Fitting an antibody to the charged strands of a cupin

How does an antibody grip a surface where acidic and basic side chains sit close together, beside aromatic rings and exposed backbone? That is the problem posed by this site on a cupin domain-containing protein from unclassified Acidobacteriota. All structures and binding outcomes here are inferred by computation, not measured.

The target: MPGVKDASHLYEVERRAYHAERPGFRITELQISPAQTVPWHCHSNIQDTFYIIEGQLRLFLREPKEEVLLGPGDTYSVAPKRPHLVTNACNRSTTFLVLQGIGEYDYVPLVPEAH

The starting antibody Fv: VH: QVQLQQSDAELVKPGASVKISCKASGYNFTNNDIHWVKQKPEQGLEWIGYIKPKNGATKYNEKFKGKATLTADKSSSTAYMQLNSLTSEDSAVYFCKMDAVGYWGQGTTLTVSS VL: DIVMTQSQKFMSTSLGNRVSVTCKASQNVYYSLAWFQQKPGQSPKTLIYSISFRDSGVPDRFTGSGSGTDFTLTINNVQSEDLAEYFCQQLLDIPYTFGGGTKLEIK

Modelled complex:
Amino acid sequence: MPGVKDASHLYEVERRAYHAERPGFRITELQISPAQTVPWHCHSNIQDTFYIIEGQLRLFLREPKEEVLLGPGDTYSVAPKRPHLVTNACNRSTTFLVLQGIGEYDYVPLVPEAH
Amino acid sequence: QVQLQQSDAELVKPGASVKISCKASGYNFTNNDIHWVKQKPEQGLEWIGYIKPKNGATKYNEKFKGKATLTADKSSSTAYMQLNSLTSEDSAVYFCKMDAVGYWGQGTTLTVSS
Amino acid sequence: DIVMTQSQKFMSTSLGNRVSVTCKASQNVYYSLAWFQQKPGQSPKTLIYSISFRDSGVPDRFTGSGSGTDFTLTINNVQSEDLAEYFCQQLLDIPYTFGGGTKLEIK
Repeated sequence: MPGVKDASHLYEVERRAYHAERPGFRITELQISPAQTVPWHCHSNIQDTFYIIEGQLRLFLREPKEEVLLGPGDTYSVAPKRPHLVTNACNRSTTFLVLQGIGEYDYVPLVPEAH
Repeated sequence: QVQLQQSDAELVKPGASVKISCKASGYNFTNNDIHWVKQKPEQGLEWIGYIKPKNGATKYNEKFKGKATLTADKSSSTAYMQLNSLTSEDSAVYFCKMDAVGYWGQGTTLTVSS
Repeated sequence: DIVMTQSQKFMSTSLGNRVSVTCKASQNVYYSLAWFQQKPGQSPKTLIYSISFRDSGVPDRFTGSGSGTDFTLTINNVQSEDLAEYFCQQLLDIPYTFGGGTKLEIK
């Protein structure tokens, strides 16, 4: 499964900030508009932990299938290798942290099951 | 495998209340929201609201505030919808479902007759 | 409330044909759009979520498309088991409203 180390060019966001980056661990803040998503992907080694600052996220997951609606203060953790899709679930920008670790970061794009 | 088992059909008189149950199995009940949907013959589907079993938080379609009350019992993995002050307009099939686009229960037919 | 309109209440087609069910939102709903199938006497079943992603077990002949306010569910190579009513639903803002439904008949 080929993953990339820097996914900043693979999808658009309104704003991205890095709050911490250490060997095996990072904290990224993302802000997405209602028209932006983080496409279907997984991470080979790290867990994602989402923390919502403002707005709402709807996560869709596979292996197993799951849907999660997250508002401010909510968290959700996605295990390594688990496919997930991040969508904005409200009519305004959604801002959230992604705590990533412990392990070497990558981003493995997945082929969407679209038309 | 995820399953939502709803209570049996109800025949009730106007003015009464009814409580429809939705028992979940095959997943951790507190991880996912339970939505409720009304379907009248030939009138399509109406979203009633959801409950978050994790903490009991609810959101309602304004049309159903005062009519419907959503609750959840974590110990039995069961969500409930109580419908109050029933009229013939409340006669419908009611569904629970896991999340916005997840699995659906089999439906509960409510008939309100004089 | 966001109004979801399915302008065709009934459609008829023949086996093997291609049919398109349309859905129009009263405002932009972005990716918060799903499609459901309800066969006679059954509960609805999810077909498509986030405009275009098929739910698990949904045949490839079902595809979703559209953006903004205009959305389409396309059924290629229509089969006899596709006799059903099809609903769109927006999931952007409560109340999460449904379209009025489109009944597909197969001749």

HC and LC mark the binder's heavy and light chains, and residues without a prefix belong to the target. Numbering is sequential along each chain. Each variant is built on the best design so far, called the baseline.

1. HC G102 grazes E67, and LC S32 grazes R58 and N88. Should HC G102->T + LC S32->R be avoided? Yes, predicted binding drops sharply. No reliable pose emerges to show which of the larger side chains, if either alone, is responsible.

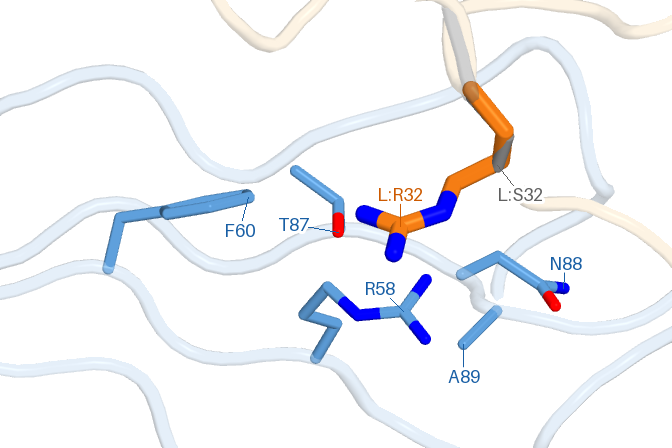
LC S32->R overlaid on the baseline pose near R58 and N88, with the old side chain gray, the new one orange and target residues blue. In every panel, a dashed line is a polar contact in that particular model; the text follows the consensus of the predictions, so the two can differ.

2. Framework residue LC Y49 rests against W40 and F60, while HC G102 skims E67. True or false: HC G102->I + LC Y49->R would outperform the baseline. False, it is predicted to fall far short, with no dependable pose. Losing aromatic packing is one plausible cause.

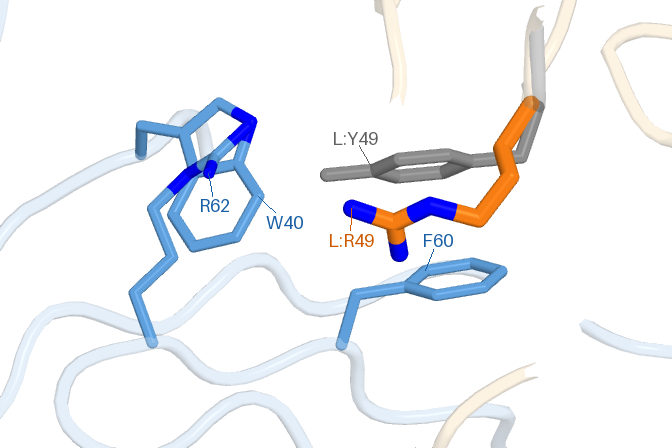
LC Y49->R overlaid on the baseline pose beside W40, F60 and R62.

3. LC R54 only brushes R62 and E113, as LC Y96 does R58 and L69. After LC R54->N + LC Y96->R, how well does this antibody bind? Probably far less well. Its placement becomes uncertain, and those faint contacts do not explain the loss.

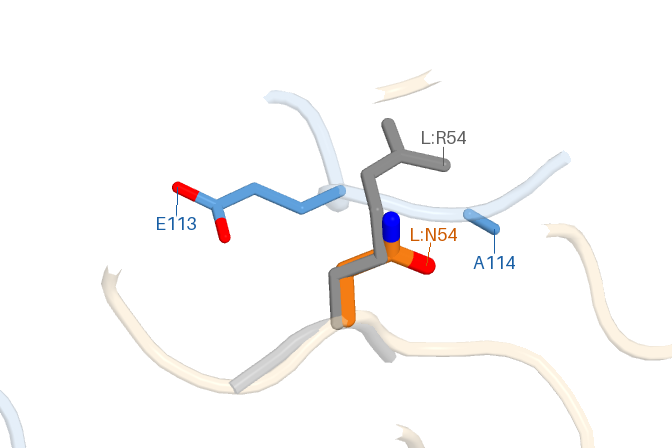
LC R54->N overlaid on the baseline pose near E113 and A114.

4. HC N32 hydrogen-bonds to the E67 backbone, HC V101 touches F60 and bonds to E67 through its own backbone, and LC Y30 covers P34 and A35. Should HC N32->I + HC V101->Y + LC Y30->L be avoided? Yes, modelled binding falls steeply, leaving no convincing pose. Isoleucine cannot make a side-chain hydrogen bond, and tyrosine may crowd F60.

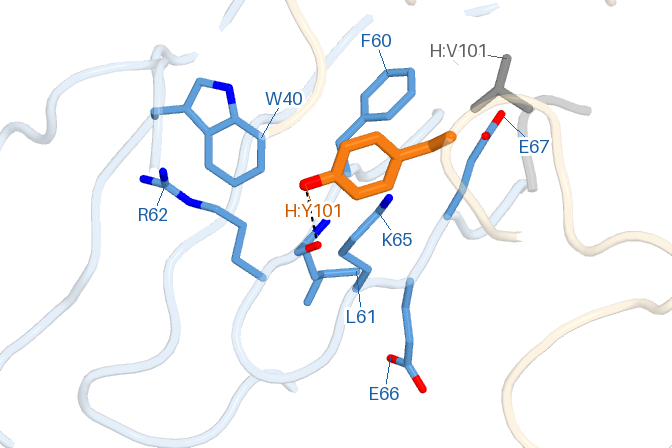
HC V101->Y among W40, F60, K65 and E67.

5. HC D99 presses against the similarly charged E67, and LC D55 forms a salt bridge with K65. True or false: HC D99->Y + LC D55->N would beat the baseline. False, it is expected to do far worse. No pose is trustworthy, but the missing salt bridge or tyrosine's bulk may outweigh any relief from repulsion.

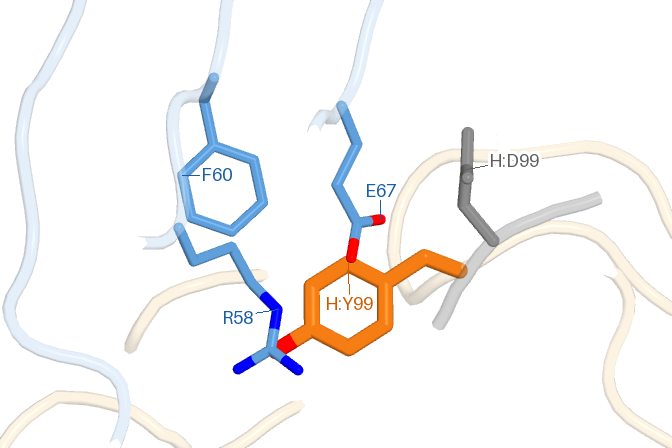
HC D99->Y overlaid on the baseline pose near R58, F60 and E67.

6. HC N32, HC D99 and HC V101 all meet E67, and the valine also touches F60. After HC N32->K + HC D99->G + HC V101->I, how well does the antibody bind? Probably better, and this becomes the baseline. HC K32 forms a salt bridge with E66, HC G99 removes a negative charge beside E67, and HC I101 lies against both F60 and E67 while keeping the backbone bond. Better charge matching with this acidic strand likely helps, though no mutation can claim sole credit.

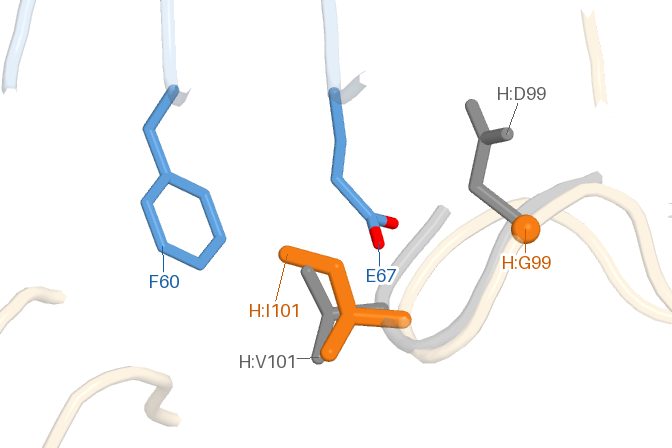
HC V101->I + HC D99->G beside F60 and E67.

7. HC K32 now pairs with E66, LC D55 pairs with K65, and LC L92 leans on C90 and N91. Should HC K32->H + LC D55->S + LC L92->I be avoided? Yes, computed binding is far weaker and the pose unresolved. Serine and a mostly neutral histidine probably forfeit both salt bridges.

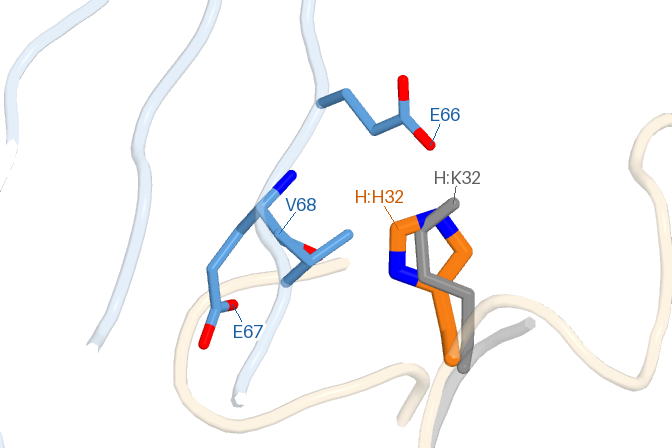
HC K32->H overlaid on the baseline pose along E66, E67 and V68.

8. HC G102 still hardly reaches E67, while LC F53 nestles against W40, L85 and P112. True or false: HC G102->T + LC F53->D would outperform the baseline. True, it is predicted to bind better, and both mutations carry forward. HC T102 contacts K65 and hydrogen-bonds to E67 through both backbone and hydroxyl, while LC D53 trades packing for a hydrogen bond to W40. Nearby, HC N31 gains a backbone bond to L69 as HC K52 loses its own bond there. The added polar contacts plausibly repay the lost packing. This threonine also appears in variant 1, so its context seems to matter.

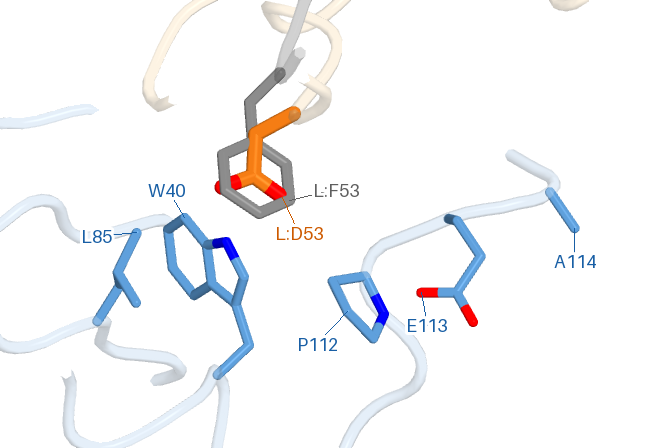
LC F53->D near W40, L85 and P112.

9. HC G99 lies at the fringe of R58 and E67, HC Y103 rests on K65, and LC D55 pairs with that lysine. After HC G99->E + HC Y103->R + LC D55->L, how well does the antibody bind? Probably far less well, and no credible pose emerges. The charges look mismatched: an acid returns beside E67, and K65 loses a negative partner while gaining a positive neighbor.

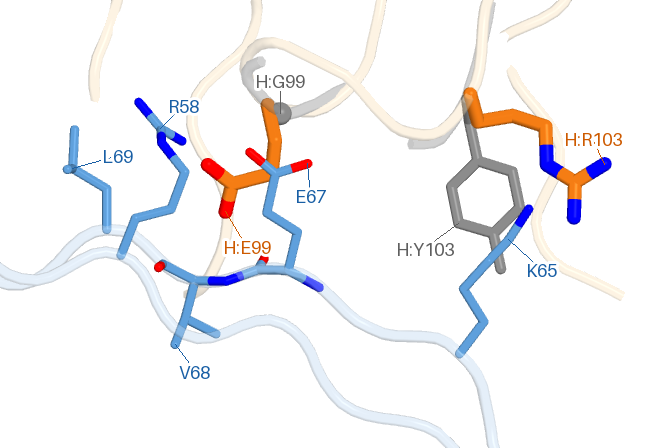
HC G99->E + HC Y103->R overlaid on the baseline pose near R58, K65 and E67.

10. HC K32 bridges to E66 and touches V68, while HC I101 meets F60 and bonds to E67 through its backbone. Should HC K32->N + HC I101->T be avoided? Not necessarily; the prediction is about neutral, so the baseline stays. HC N32 hydrogen-bonds to E66, and HC T101 gives up F60 for another bond to E67. Hydrogen bonds, including rearranged ones at L69, may compensate for the lost salt bridge and packing.

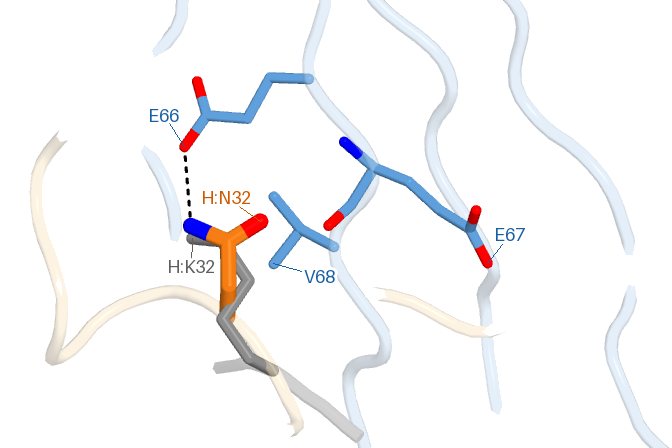
HC K32->N beside E66, E67 and V68.

11. Neither LC S32 nor LC I51 makes steady contact with the target. True or false: LC S32->R + LC I51->L would beat the baseline. True, modelled binding improves, and both are kept. LC R32 lies against A89 and hydrogen-bonds to the backbone of P34, N88 and C90, while LC Y31 gains contacts with Q36 and T87. LC L51 still makes no steady contact, so arginine, with its reach and multiple donors, is the likelier contributor, though it is not tested alone. Its different fate in variant 1 may reflect the intervening mutations.

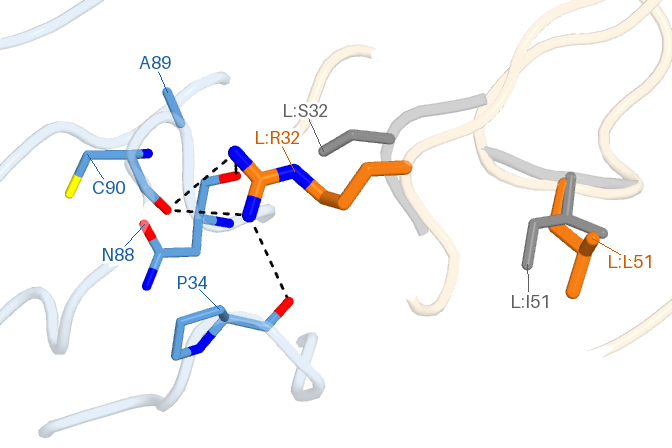
LC S32->R + LC I51->L with P34, N88, A89 and C90.

12. HC T102 engages K65 and E67, LC D53 now only skims W40, L85 and P112, and LC D93 touches N91. After HC T102->G + LC D53->F + LC D93->N, how well does the antibody bind? Probably less well. LC F53 recovers its packing and LC N93 hydrogen-bonds to N91, but HC G102 retains only the backbone bond to E67. This suggests that threonine's side-chain contacts are worth more than the restored ring, although the third mutation clouds the comparison.

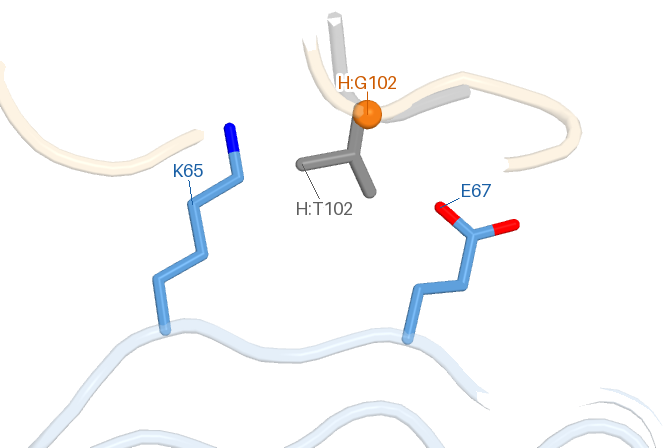
HC T102->G beside K65 and E67.

13. LC Y30 covers P34 and A35, and LC R54 touches A114. LC Y31 spans A35, Q36, T37 and T87, bonding to the Q36 and N88 backbone. Should LC Y30->H + LC Y31->L + LC R54->W be avoided? Yes, predicted binding drops. LC H30 preserves its contacts and LC W54 finds F60 and K65, but LC L31 loses steady contact altogether. That is the likeliest cost, since leucine lacks tyrosine's reach and hydroxyl.

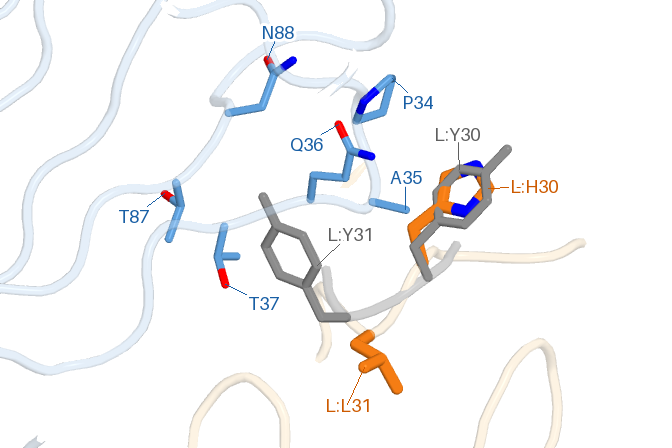
LC Y31->L + LC Y30->H near P34, A35, Q36, T37, T87 and N88.

14. HC Y27 rests on E66 and bonds to the E67 backbone, while LC Y49 sits against W40 and F60. True or false: HC Y27->R + LC Y49->N would outperform the baseline. False, computed binding is far worse, with no settled pose. As in variant 2, removing the ring beside W40 and F60 may hurt, as may losing the HC tyrosine.

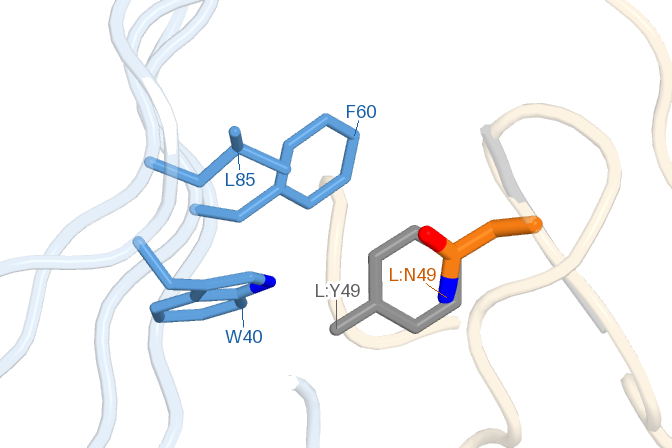
LC Y49->N overlaid on the baseline pose near W40, F60 and L85.

15. HC D33 pairs with R58 and touches L69, though it sits near the like charge of E67. LC R32 bonds to the backbone of P34, N88 and C90. After HC D33->Y + LC R32->V, how well does the antibody bind? Probably far less well. The pose is unreliable, but neither replacement can reproduce the original salt bridge or set of hydrogen bonds, which may explain the loss.

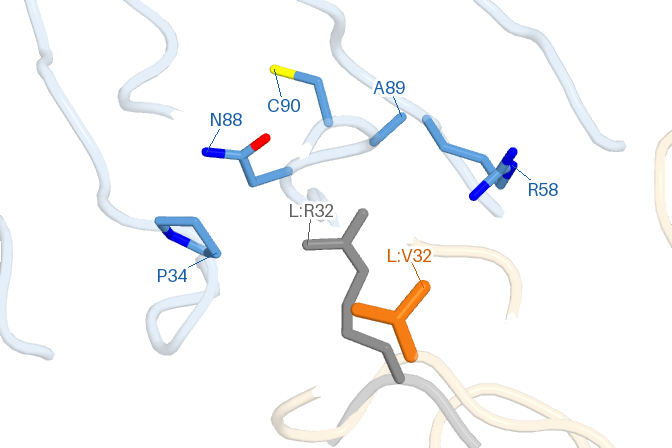
LC R32->V among P34, R58, N88, A89 and C90.

The best design is variant 11, predicted to bind far better than the start and with a confidently modelled interface. It carries HC N32->K + HC D99->G + HC V101->I + HC G102->T + LC S32->R + LC I51->L + LC F53->D.

Its sequence: VH: QVQLQQSDAELVKPGASVKISCKASGYNFTNKDIHWVKQKPEQGLEWIGYIKPKNGATKYNEKFKGKATLTADKSSSTAYMQLNSLTSEDSAVYFCKMGAITYWGQGTTLTVSS VL: DIVMTQSQKFMSTSLGNRVSVTCKASQNVYYRLAWFQQKPGQSPKTLIYSLSDRDSGVPDRFTGSGSGTDFTLTINNVQSEDLAEYFCQQLLDIPYTFGGGTKLEIK

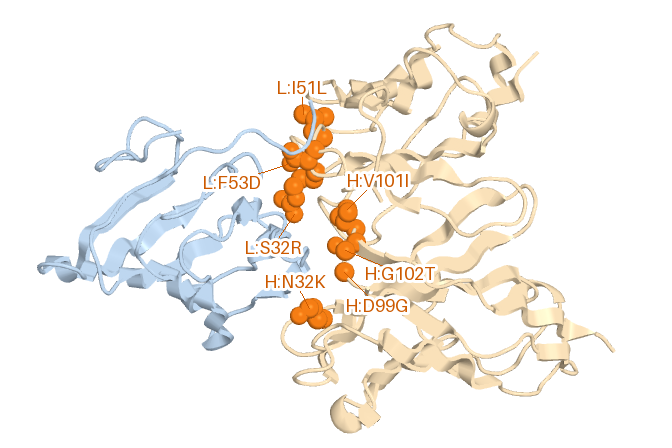
The final complex, with the target pale blue, the binder pale orange and side chains that differ from the start as orange spheres.

What does this target want? Along the stretch from K65 to L69, the predictions favor hydrogen bonds and matched charges. HC positions 100 to 102 hold E67 through their backbone, with threonine favored at HC 102 and a small, uncharged residue at HC 99. Lysine at HC 32 with isoleucine at HC 101 serves about as well as asparagine with threonine. Acids at HC 33 and LC 55 complement R58 and K65.

Elsewhere, the predictions favor tyrosine at HC 27 against E66 and at LC 49 against W40 and F60. They also favor long hydrogen-bond donors, LC Y31 and LC R32, for the backbone around P34 and N88, at least with the revised heavy chain. They discourage acidic or bulky residues at HC 99, stripping out those tyrosines, and leaving R58 or K65 without a partner. Because every variant changes several residues, each single-position preference remains an inference.